# Antibody variants against a FAS1-like dehydratase domain

The surface that this antibody Fv covered had three main parts: a strand near the target's N-terminus with backbone available for hydrogen bonding, a proline-rich loop, and a short helix bearing a lysine, together with the loop that follows it. The target was a bacterial FAS1-like dehydratase domain-containing protein.

Target sequence: MTAGEVVAKTVGAEEISASAIRRYVEAHEMRWPLYSDPEAARAQGHDTVIAPWSMLLTAAMPAYWAPGQQPLRPGALPPFMWTKLGLPGSEMVTTSVDLEFLEPLRIGDRIETTYRIVRTTPKTTRVGEGVYVDFELEFRRQDGTLVAVERTSIYSYTPSAPIRSQP

Starting design: VH: QVQLVQSGAEVKKPGASVKVSCKAFGYISTGDFIHWVRQAPGQGLEWVGWIQAEWGAWNYAQKFQGRVTMTRDTSISTAYMELSRLRSDDTAVYYCARGKGTTLYFDIWGQGTMVTVSS VL: DIQMTQSPSSVSASVGDRVTIACRASESIYKNLNWYQQRPGKAPQLLIYAASNLASGVPSRFSGSGSGTDFTLTINSLQPEDFATYYCQQLVLLLSTFGGGTKLEIK

Predicted structure:
């Protein structure tokens, strides 16, 4: 597989709203002034309050349902679509996840997610024959600014016979 | 019985855009992918990209990035491919095809839509 | 991108002949190799999926084999309706590439 290949994109169902930020901040009792005090946020160079980075995944979520549509099934998003990648194996395990936040989430942002395969590495291990997949999720607002990166590694494999010599 | 029916032939001038529709009849699983494949006269098959019916995820072949947009309207079971800034070498038959949910092949094809780009 | 090399580009054969068409991937695609038949003026039709599985309604004279990078389509005892163009296709990691095609012509 060519490194850096984009395999899918999604877009969040809606823009980040002031009301979503307020409800989230109140529900979690978050005290940082940049989340609730526009003047404090302006003093730090922002147009107004910013969203907590923990709202990223909700903001990036595609529409769950629309009229005339079945609800999204479990595993419909690319990170849960490993059987659709054509990789060998009946089993899959996540081996690592890293999330890096780069820019604040702002009122009005619409998050586009780019799913990128960084590398695939065929590997026989004690559990079986398989492929390591390292991928990145790049989160961008509509002006193209990269706001966060998730780096995830999985191992997709066909189990071998049980290994009796080591648990 | 599932069928994919495409919109009719189009004649366009260079620089214009074309939007081809692909309507599904019969039961379509919400996890299915609609792929677009084109074939210039006398040439082989060339993959353009896909859109996923239920949640609207997409991807395009590198050659078409920035010129193609794939969309869908789930209320009428229809996928669309729009190609902009047309050139004469975009003259081709454009097919839509179903990639079944967890399967990795195209089992149902539309009849094709001829797009002719001429000055 | 995974490159798919299909050979030969054309072949002439007679009814009753056995024909083998090869397809090679530039890197391992495991068993994610499909074969399509396209008759003139028609959309492609699936023949074989996952290297060796016949699609519904496909006659048993068609067979596919291979894994990794090297794949073949074999047609035993050619029939008049088999004269068409054949394409291999990979679809790994939600990306697809077609081979250049093999035109099977009557001798």
């Amino acid at each position: 597989m060519t490194a850096g290949e984009v395999v899918a994109k999604t877009v969040g169902a809606e823009e980040i709203s002031a009301s979503a930020i307020r409800r989230y901040v109140e529900a979690h009792e978050m005290r940082w002034p940049l989340y609730s005090d526009p003047e404090a946020a302006r003093a730090q160079g922002h147009d107004t309050v910013i969203a907590p980075w923990s709202m990223l995944l909700t903001a990036a979520m595609p529409a769950y349902w629309a009229p005339g549509q079945q609800p999204l099934r479990p595993g419909a998003l690319p990170p849960f679509m490993w059987t659709k990648l054509g990789l060998p194996g009946s089993e899959m395990v996540t081996t690592s996840v890293d999330l890096e936040f780069l820019e604040p989430l702002r009122i009005g942002d619409r998050i586009e997610t780019t799913y990128r395969i960084v590398r695939t590495t065929p590997k026989t291990t004690r559990v079986g024959e398989g492929v390591y997949v390292d991928f990145e999720l790049e989160f961008r607002r509509q002006d193209g600014t990269l706001v966060a990166v998730e780096r995830t590694s999985i191992y997709s494999y066909t189990p071998s016979a049980p290994i009796r010599s080591q648990p | 019985q599932v069928q994919l029916v495409q919109s009719g032939a189009e004649v366009k001038k260079p620089g214009a855009s074309v939007k081809v529709s692909c309507k599904a009849f019969g039961y379509i699983s919400t996890g299915d992918f609609i792929h677009w494949v084109r074939q210039a006269p006398g040439q082989g098959l060339e993959w353009v990209g896909w859109i996923q019916a239920e949640w609207g995820a997409w991807n395009y072949a590198q050659k078409f990035q920035g010129r193609v947009t794939m969309t869908r309207d789930t209320s009428i079971s229809t996928a669309y491919m729009e190609l902009s800034r047309l050139r004469s070498d975009d003259t081709a038959v454009y097919y839509c095809a179903r990639g079944k949910g967890t399967t990795l092949y195209f089992d149902i094809w539309g009849q094709g839509t001829m797009v002719t780009v001429s000055s | 991108d995974i490159q798919m090399t299909q050979s030969p580009s054309s072949v002439s054969a007679s009814v009753g002949d056995r024909v083998t068409i090869a397809c090679r991937a530039s890197e391992s695609i495991y068993k994610n190799l499909n074969w399509y038949q396209q008759r003139p003026g028609k959309a492609p039709q699936l023949l074989i999926y996952a290297a060796s599985n016949l699609a519904s309604g496909v006659p048993s004279r068609f067979s596919g084999s291979g894994s990794g990078t090297d794949f073949t389509l074999t047609i035993n005892s050619l029939q008049p309706e088999d004269f068409a163009t054949y394409y291999c296709q990979q679809l790994v990691l939600l990306l697809s590439t077609f081979g250049g095609g093999t035109k099977l012509e009557i001798k």

All structures and binding outcomes here were computed, and none was measured. Binder residues carry the label VH or VL and are numbered sequentially along each chain, not by an antibody scheme. Each variant was made from the best design so far and compared with it.

## 1. VH Gly31 and VL Asn32

Aspartate in place of VH Gly31, together with serine in place of VL Asn32, left predicted potency about the same. The serine kept the asparagine's hydrogen bond to the backbone of target Gly86 but lost its packing there, while the aspartate only grazed target Lys84. Elsewhere, VH Trp55 gained contact with target Met61 and Pro62, and VH Thr74 hydrogen-bonded to target Gln69. Gains and losses may have balanced, and neither substitution was kept.

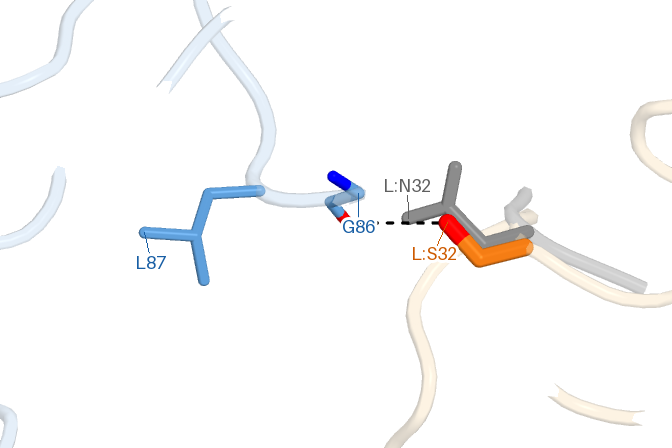
Serine (orange) in place of VL Asn32 (gray), with target Gly86 and Leu87 in blue. Dashes in these pictures mark polar contacts in a single prediction; the text counts only contacts that most of the models share.

## 2. VL Tyr30

Our model suggested that alanine in place of VL Tyr30 severely hindered recognition of the target. The tyrosine, in CDR-L1, had rested against target Leu87 and Pro88, and the variant could not be placed reliably on the target. A methyl group was probably too small to cover this nonpolar patch, and tyrosine stayed.

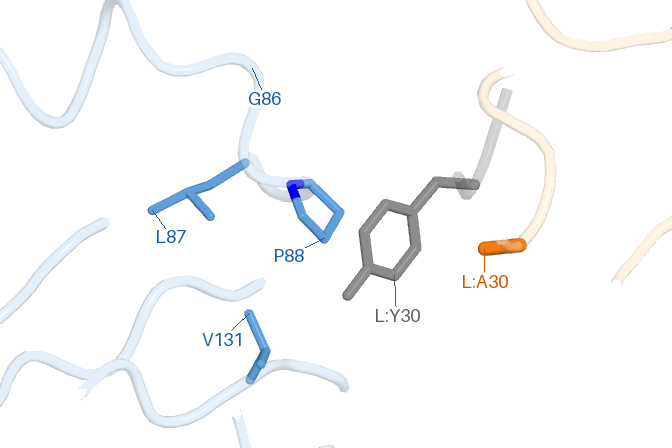
Alanine in place of VL Tyr30, with target Gly86, Leu87, Pro88 and Val131.

## 3. VH Ser29 and VH Asn59

Glycine in place of VH Ser29, with serine in place of VH Asn59, badly compromised predicted affinity. VH Ser29 had made no lasting contact, whereas VH Asn59 had hydrogen-bonded to the backbone of target Val6 and Val7 and packed against target Val7 and Ala8. No dependable complex emerged, and the pair was dropped. A lost grip on the strand was a plausible cause, although the glycine could also have loosened CDR-H1.

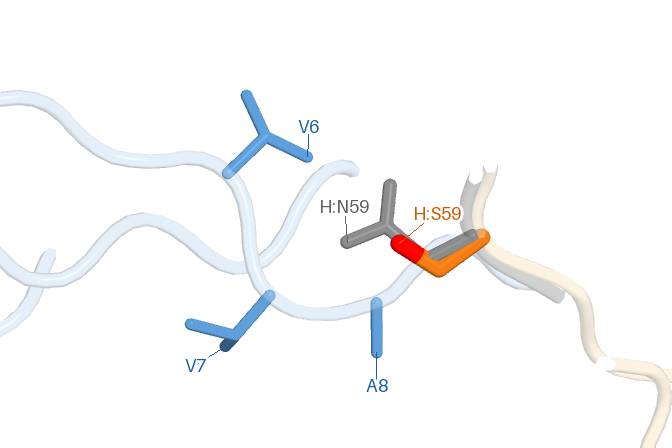
Serine in place of VH Asn59, laid onto the earlier design's pose, with target Val6, Val7 and Ala8.

## 4. VL Leu94

Methionine in place of VL Leu94 rendered the binder neither more nor less potent in the prediction. Both side chains lay against target Lys84, and methionine also reached target Phe80. VH Trp55 added contacts with target Pro62 and Pro79, and VH Lys100 added a backbone hydrogen bond to target Lys84. The contacts did not explain the lack of a gain, and leucine was retained.

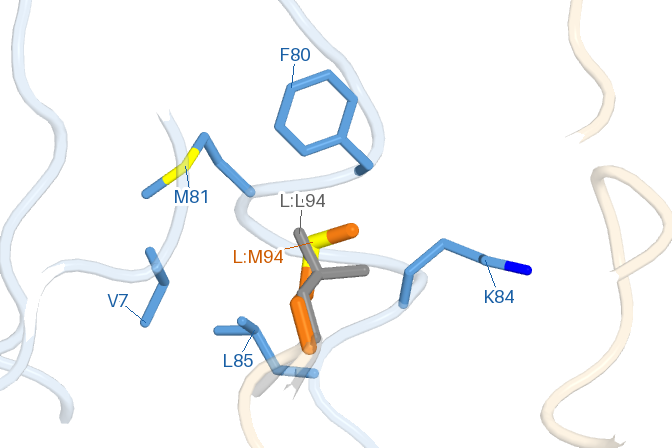
Methionine in place of VL Leu94, with target Val7, Phe80, Met81, Lys84 and Leu85.

## 5. VL Val92

Our model suggested that serine in place of VL Val92 enhanced recognition. Either residue at this CDR-L3 position only brushed target Met1 and Leu85, although VH Trp55 gained contact with target Pro62. Direct contacts therefore explained little; a polar side chain may have better suited the loop's conformation or its exposure to water. The serine was carried forward.

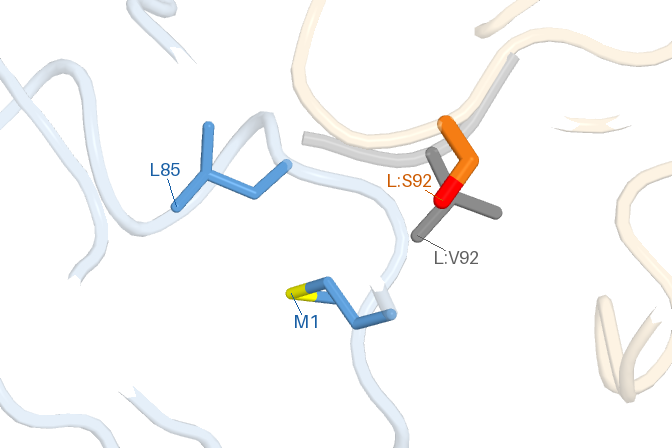
Serine in place of VL Val92, with target Met1 and Leu85.

## 6. VL Asn32

Glutamine in place of VL Asn32 sharply reduced computed affinity. The asparagine had packed against target Gly86 and hydrogen-bonded to its backbone, but the variant's placement was uncertain. Glutamine carries the same amide one methylene farther out, which may have been too long for so close an approach. It was set aside.

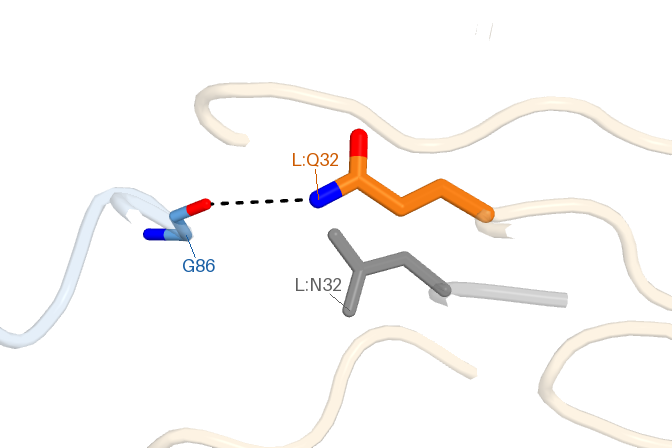
Glutamine in place of VL Asn32, with target Gly86.

## 7. VH Thr30

Glutamine in place of VH Thr30 was predicted to render the binder less potent. Threonine had lightly touched target Gln70, and glutamine made equally faint contact with target Gly68 and Gln69. These marginal contacts did not account for the loss, and threonine remained.

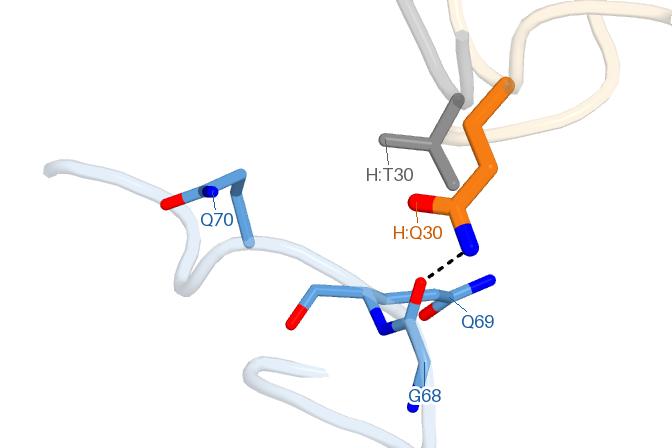
Glutamine in place of VH Thr30, with target Gly68, Gln69 and Gln70.

## 8. VH Trp50 and VH Trp55

Our model suggested that isoleucine in place of VH Trp50, combined with valine in place of VH Trp55, greatly hindered recognition. VH Trp50 had leaned on target Ala8, and VH Trp55 had spread across target Pro62, Leu72, Leu77 and Pro78. The variant yielded no trustworthy binding geometry and was discarded. Both replacements were hydrophobic, so the loss of broad, flat rings probably mattered, but their separate shares could not be assigned.

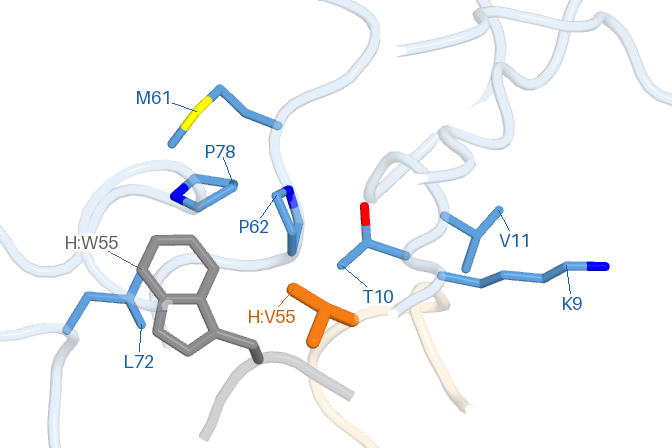
Valine in place of VH Trp55, laid onto the earlier design's pose, with target residues including Met61, Pro62, Leu72 and Pro78.

## 9. VL Asn32

Threonine in place of VL Asn32 heavily compromised predicted affinity. With no reliable pose, the fate of the hydrogen bond to target Gly86 was unknown. Serine had been tolerated here, albeit alongside another substitution, so threonine's branching was a likelier problem than its hydroxyl. The position seemed to suit short polar side chains without a β-branch, and asparagine stayed.

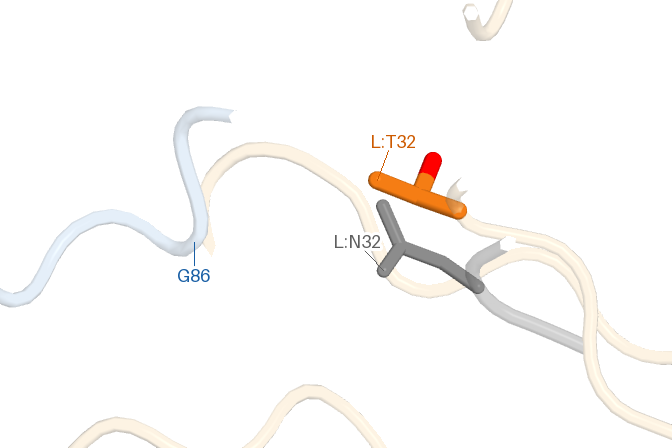
Threonine in place of VL Asn32, with target Gly86.

## 10. VH Ala53

Proline in place of VH Ala53 left modelled potency essentially unchanged. Alanine had just reached target Gln69, and proline made no persistent contact. CDR-H2 apparently tolerated the stiffer residue where little contact was at stake, but the substitution was not adopted.

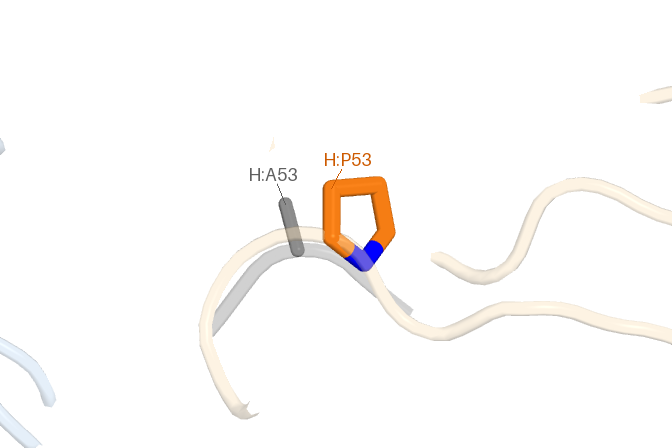
Proline in place of VH Ala53, with no target residue near enough to be drawn.

## 11. VL Ser92

Our model suggested that threonine in place of VL Ser92 did not appreciably affect recognition. Serine had skimmed target Met1 and Leu85, and threonine skimmed only the latter. VL Leu93 gained contact with target Leu87, while VH Trp55 lost contact with target Pro78. Because threonine is shaped like valine yet fared like serine, polarity seemed more important here than size. Serine was kept.

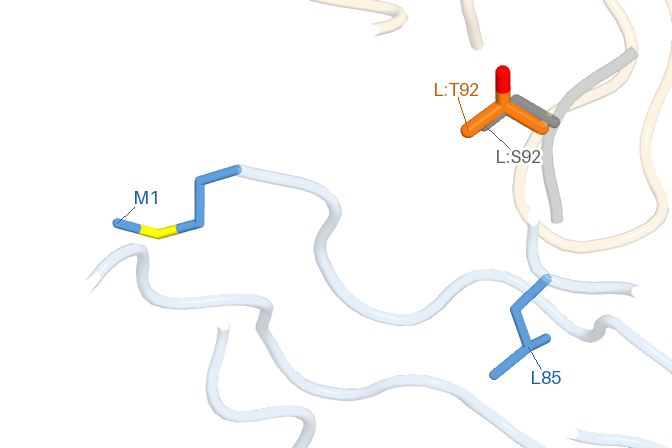
Threonine in place of VL Ser92, with target Met1 and Leu85.

## 12. VL Tyr30

Valine in place of VL Tyr30 compromised computed affinity. In the best design so far, tyrosine lay against target Pro88, whereas valine held no stable contact. As with alanine, nonpolar character seemed insufficient without the reach of a ring, and tyrosine remained.

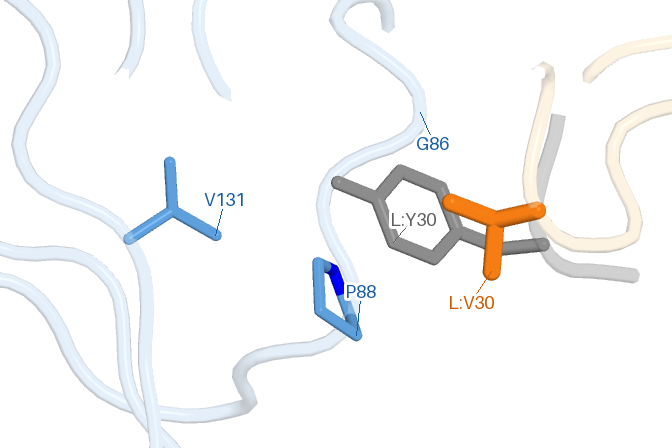
Valine in place of VL Tyr30, with target Gly86, Pro88 and Val131.

## 13. VH Gly99

Aspartate in place of VH Gly99 was predicted to render the binder more potent. The CDR-H3 glycine had made no consistent contact, but aspartate formed a salt bridge with target Lys84. VL Leu94 also gained a backbone-to-backbone hydrogen bond with that lysine. The carboxylate probably helped by offsetting a positive charge held among nonpolar residues such as VH Phe33 and VH Leu104. The aspartate was carried forward.

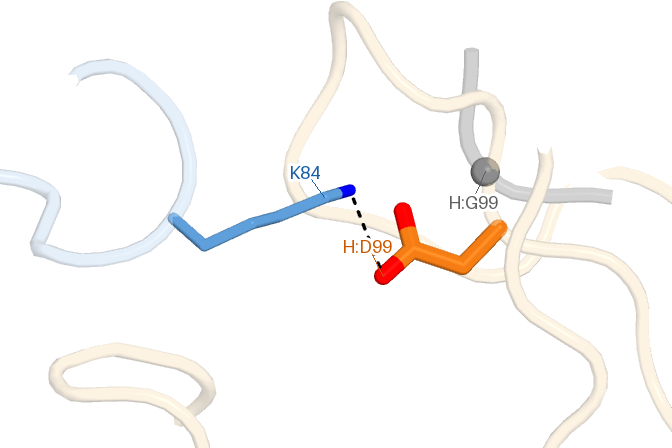
Aspartate in place of VH Gly99, with target Lys84.

## 14. VH Gly56 and VL Tyr30

Our model suggested that asparagine in place of VH Gly56, together with tryptophan in place of VL Tyr30, enhanced recognition. Where glycine had only grazed target Lys9, Thr10 and Val11, asparagine packed against target Val11 and formed a backbone-to-backbone hydrogen bond with it. Where tyrosine had covered target Pro88, tryptophan also reached target Leu87 and Val131.

Elsewhere, VH Glu54 gained contact with target Leu72. VH Trp50 and VH Asn59 lost packing against target Phe80 and Val6, respectively, and the hydrogen bond between VL Leu94 and target Lys84 disappeared. Longer strand pairing, wider aromatic coverage or both may have outweighed these losses. The two substitutions were kept together.

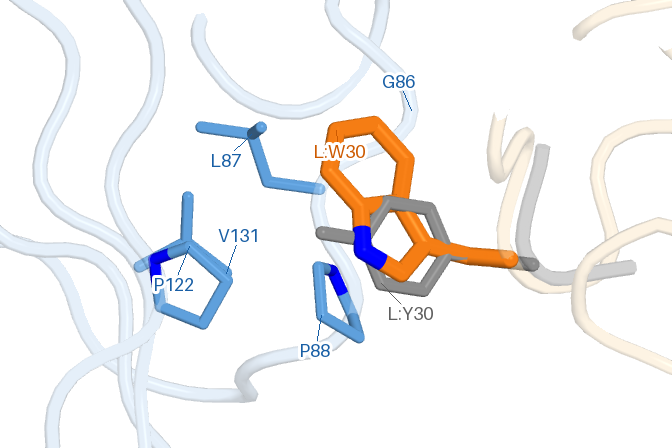
Tryptophan in place of VL Tyr30, with target Gly86, Leu87, Pro88, Pro122 and Val131.

## What the predictions favored

The best design overall combined VH Asn56, VH Asp99, VL Trp30 and VL Ser92. It had a confidently modelled interface and was predicted to bind far better than the start.

Final design: VH: QVQLVQSGAEVKKPGASVKVSCKAFGYISTGDFIHWVRQAPGQGLEWVGWIQAEWNAWNYAQKFQGRVTMTRDTSISTAYMELSRLRSDDTAVYYCARDKGTTLYFDIWGQGTMVTVSS VL: DIQMTQSPSSVSASVGDRVTIACRASESIWKNLNWYQQRPGKAPQLLIYAASNLASGVPSRFSGSGSGTDFTLTINSLQPEDFATYYCQQLSLLLSTFGGGTKLEIK

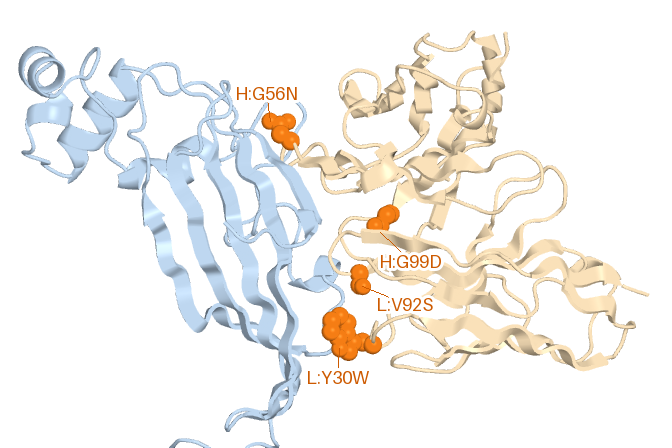
The final complex, with the target pale blue, the binder pale orange and side chains that differ from the start as orange spheres.

Along the target's strand, the predictions favored hydrogen bonds to the backbone, made by the main chain of VH Asn56 and VH Trp58 and by the amide of VH Asn59. They favored large aromatics on nonpolar surfaces: VL Trp30 over target Leu87, Pro88 and Val131, and, judged only as a pair, VH Trp50 on the strand and VH Trp55 on the proline-rich loop.

Target Lys84 was best served by an acidic partner at VH 99, with nonpolar packing from VH Phe33, VH Leu104 and VL Leu94. Next to it, VL Leu93 paired its backbone with target Leu85. The predictions also favored a short hydrogen-bonding side chain at VL 32, facing target Gly86, and a small hydroxyl-bearing one at VL 92.

They argued against small aliphatic residues at VL 30, longer or β-branched residues at VL 32, glutamine at VH 30, shrinking VH Trp50 and VH Trp55 together, and combining glycine at VH 29 with serine at VH 59.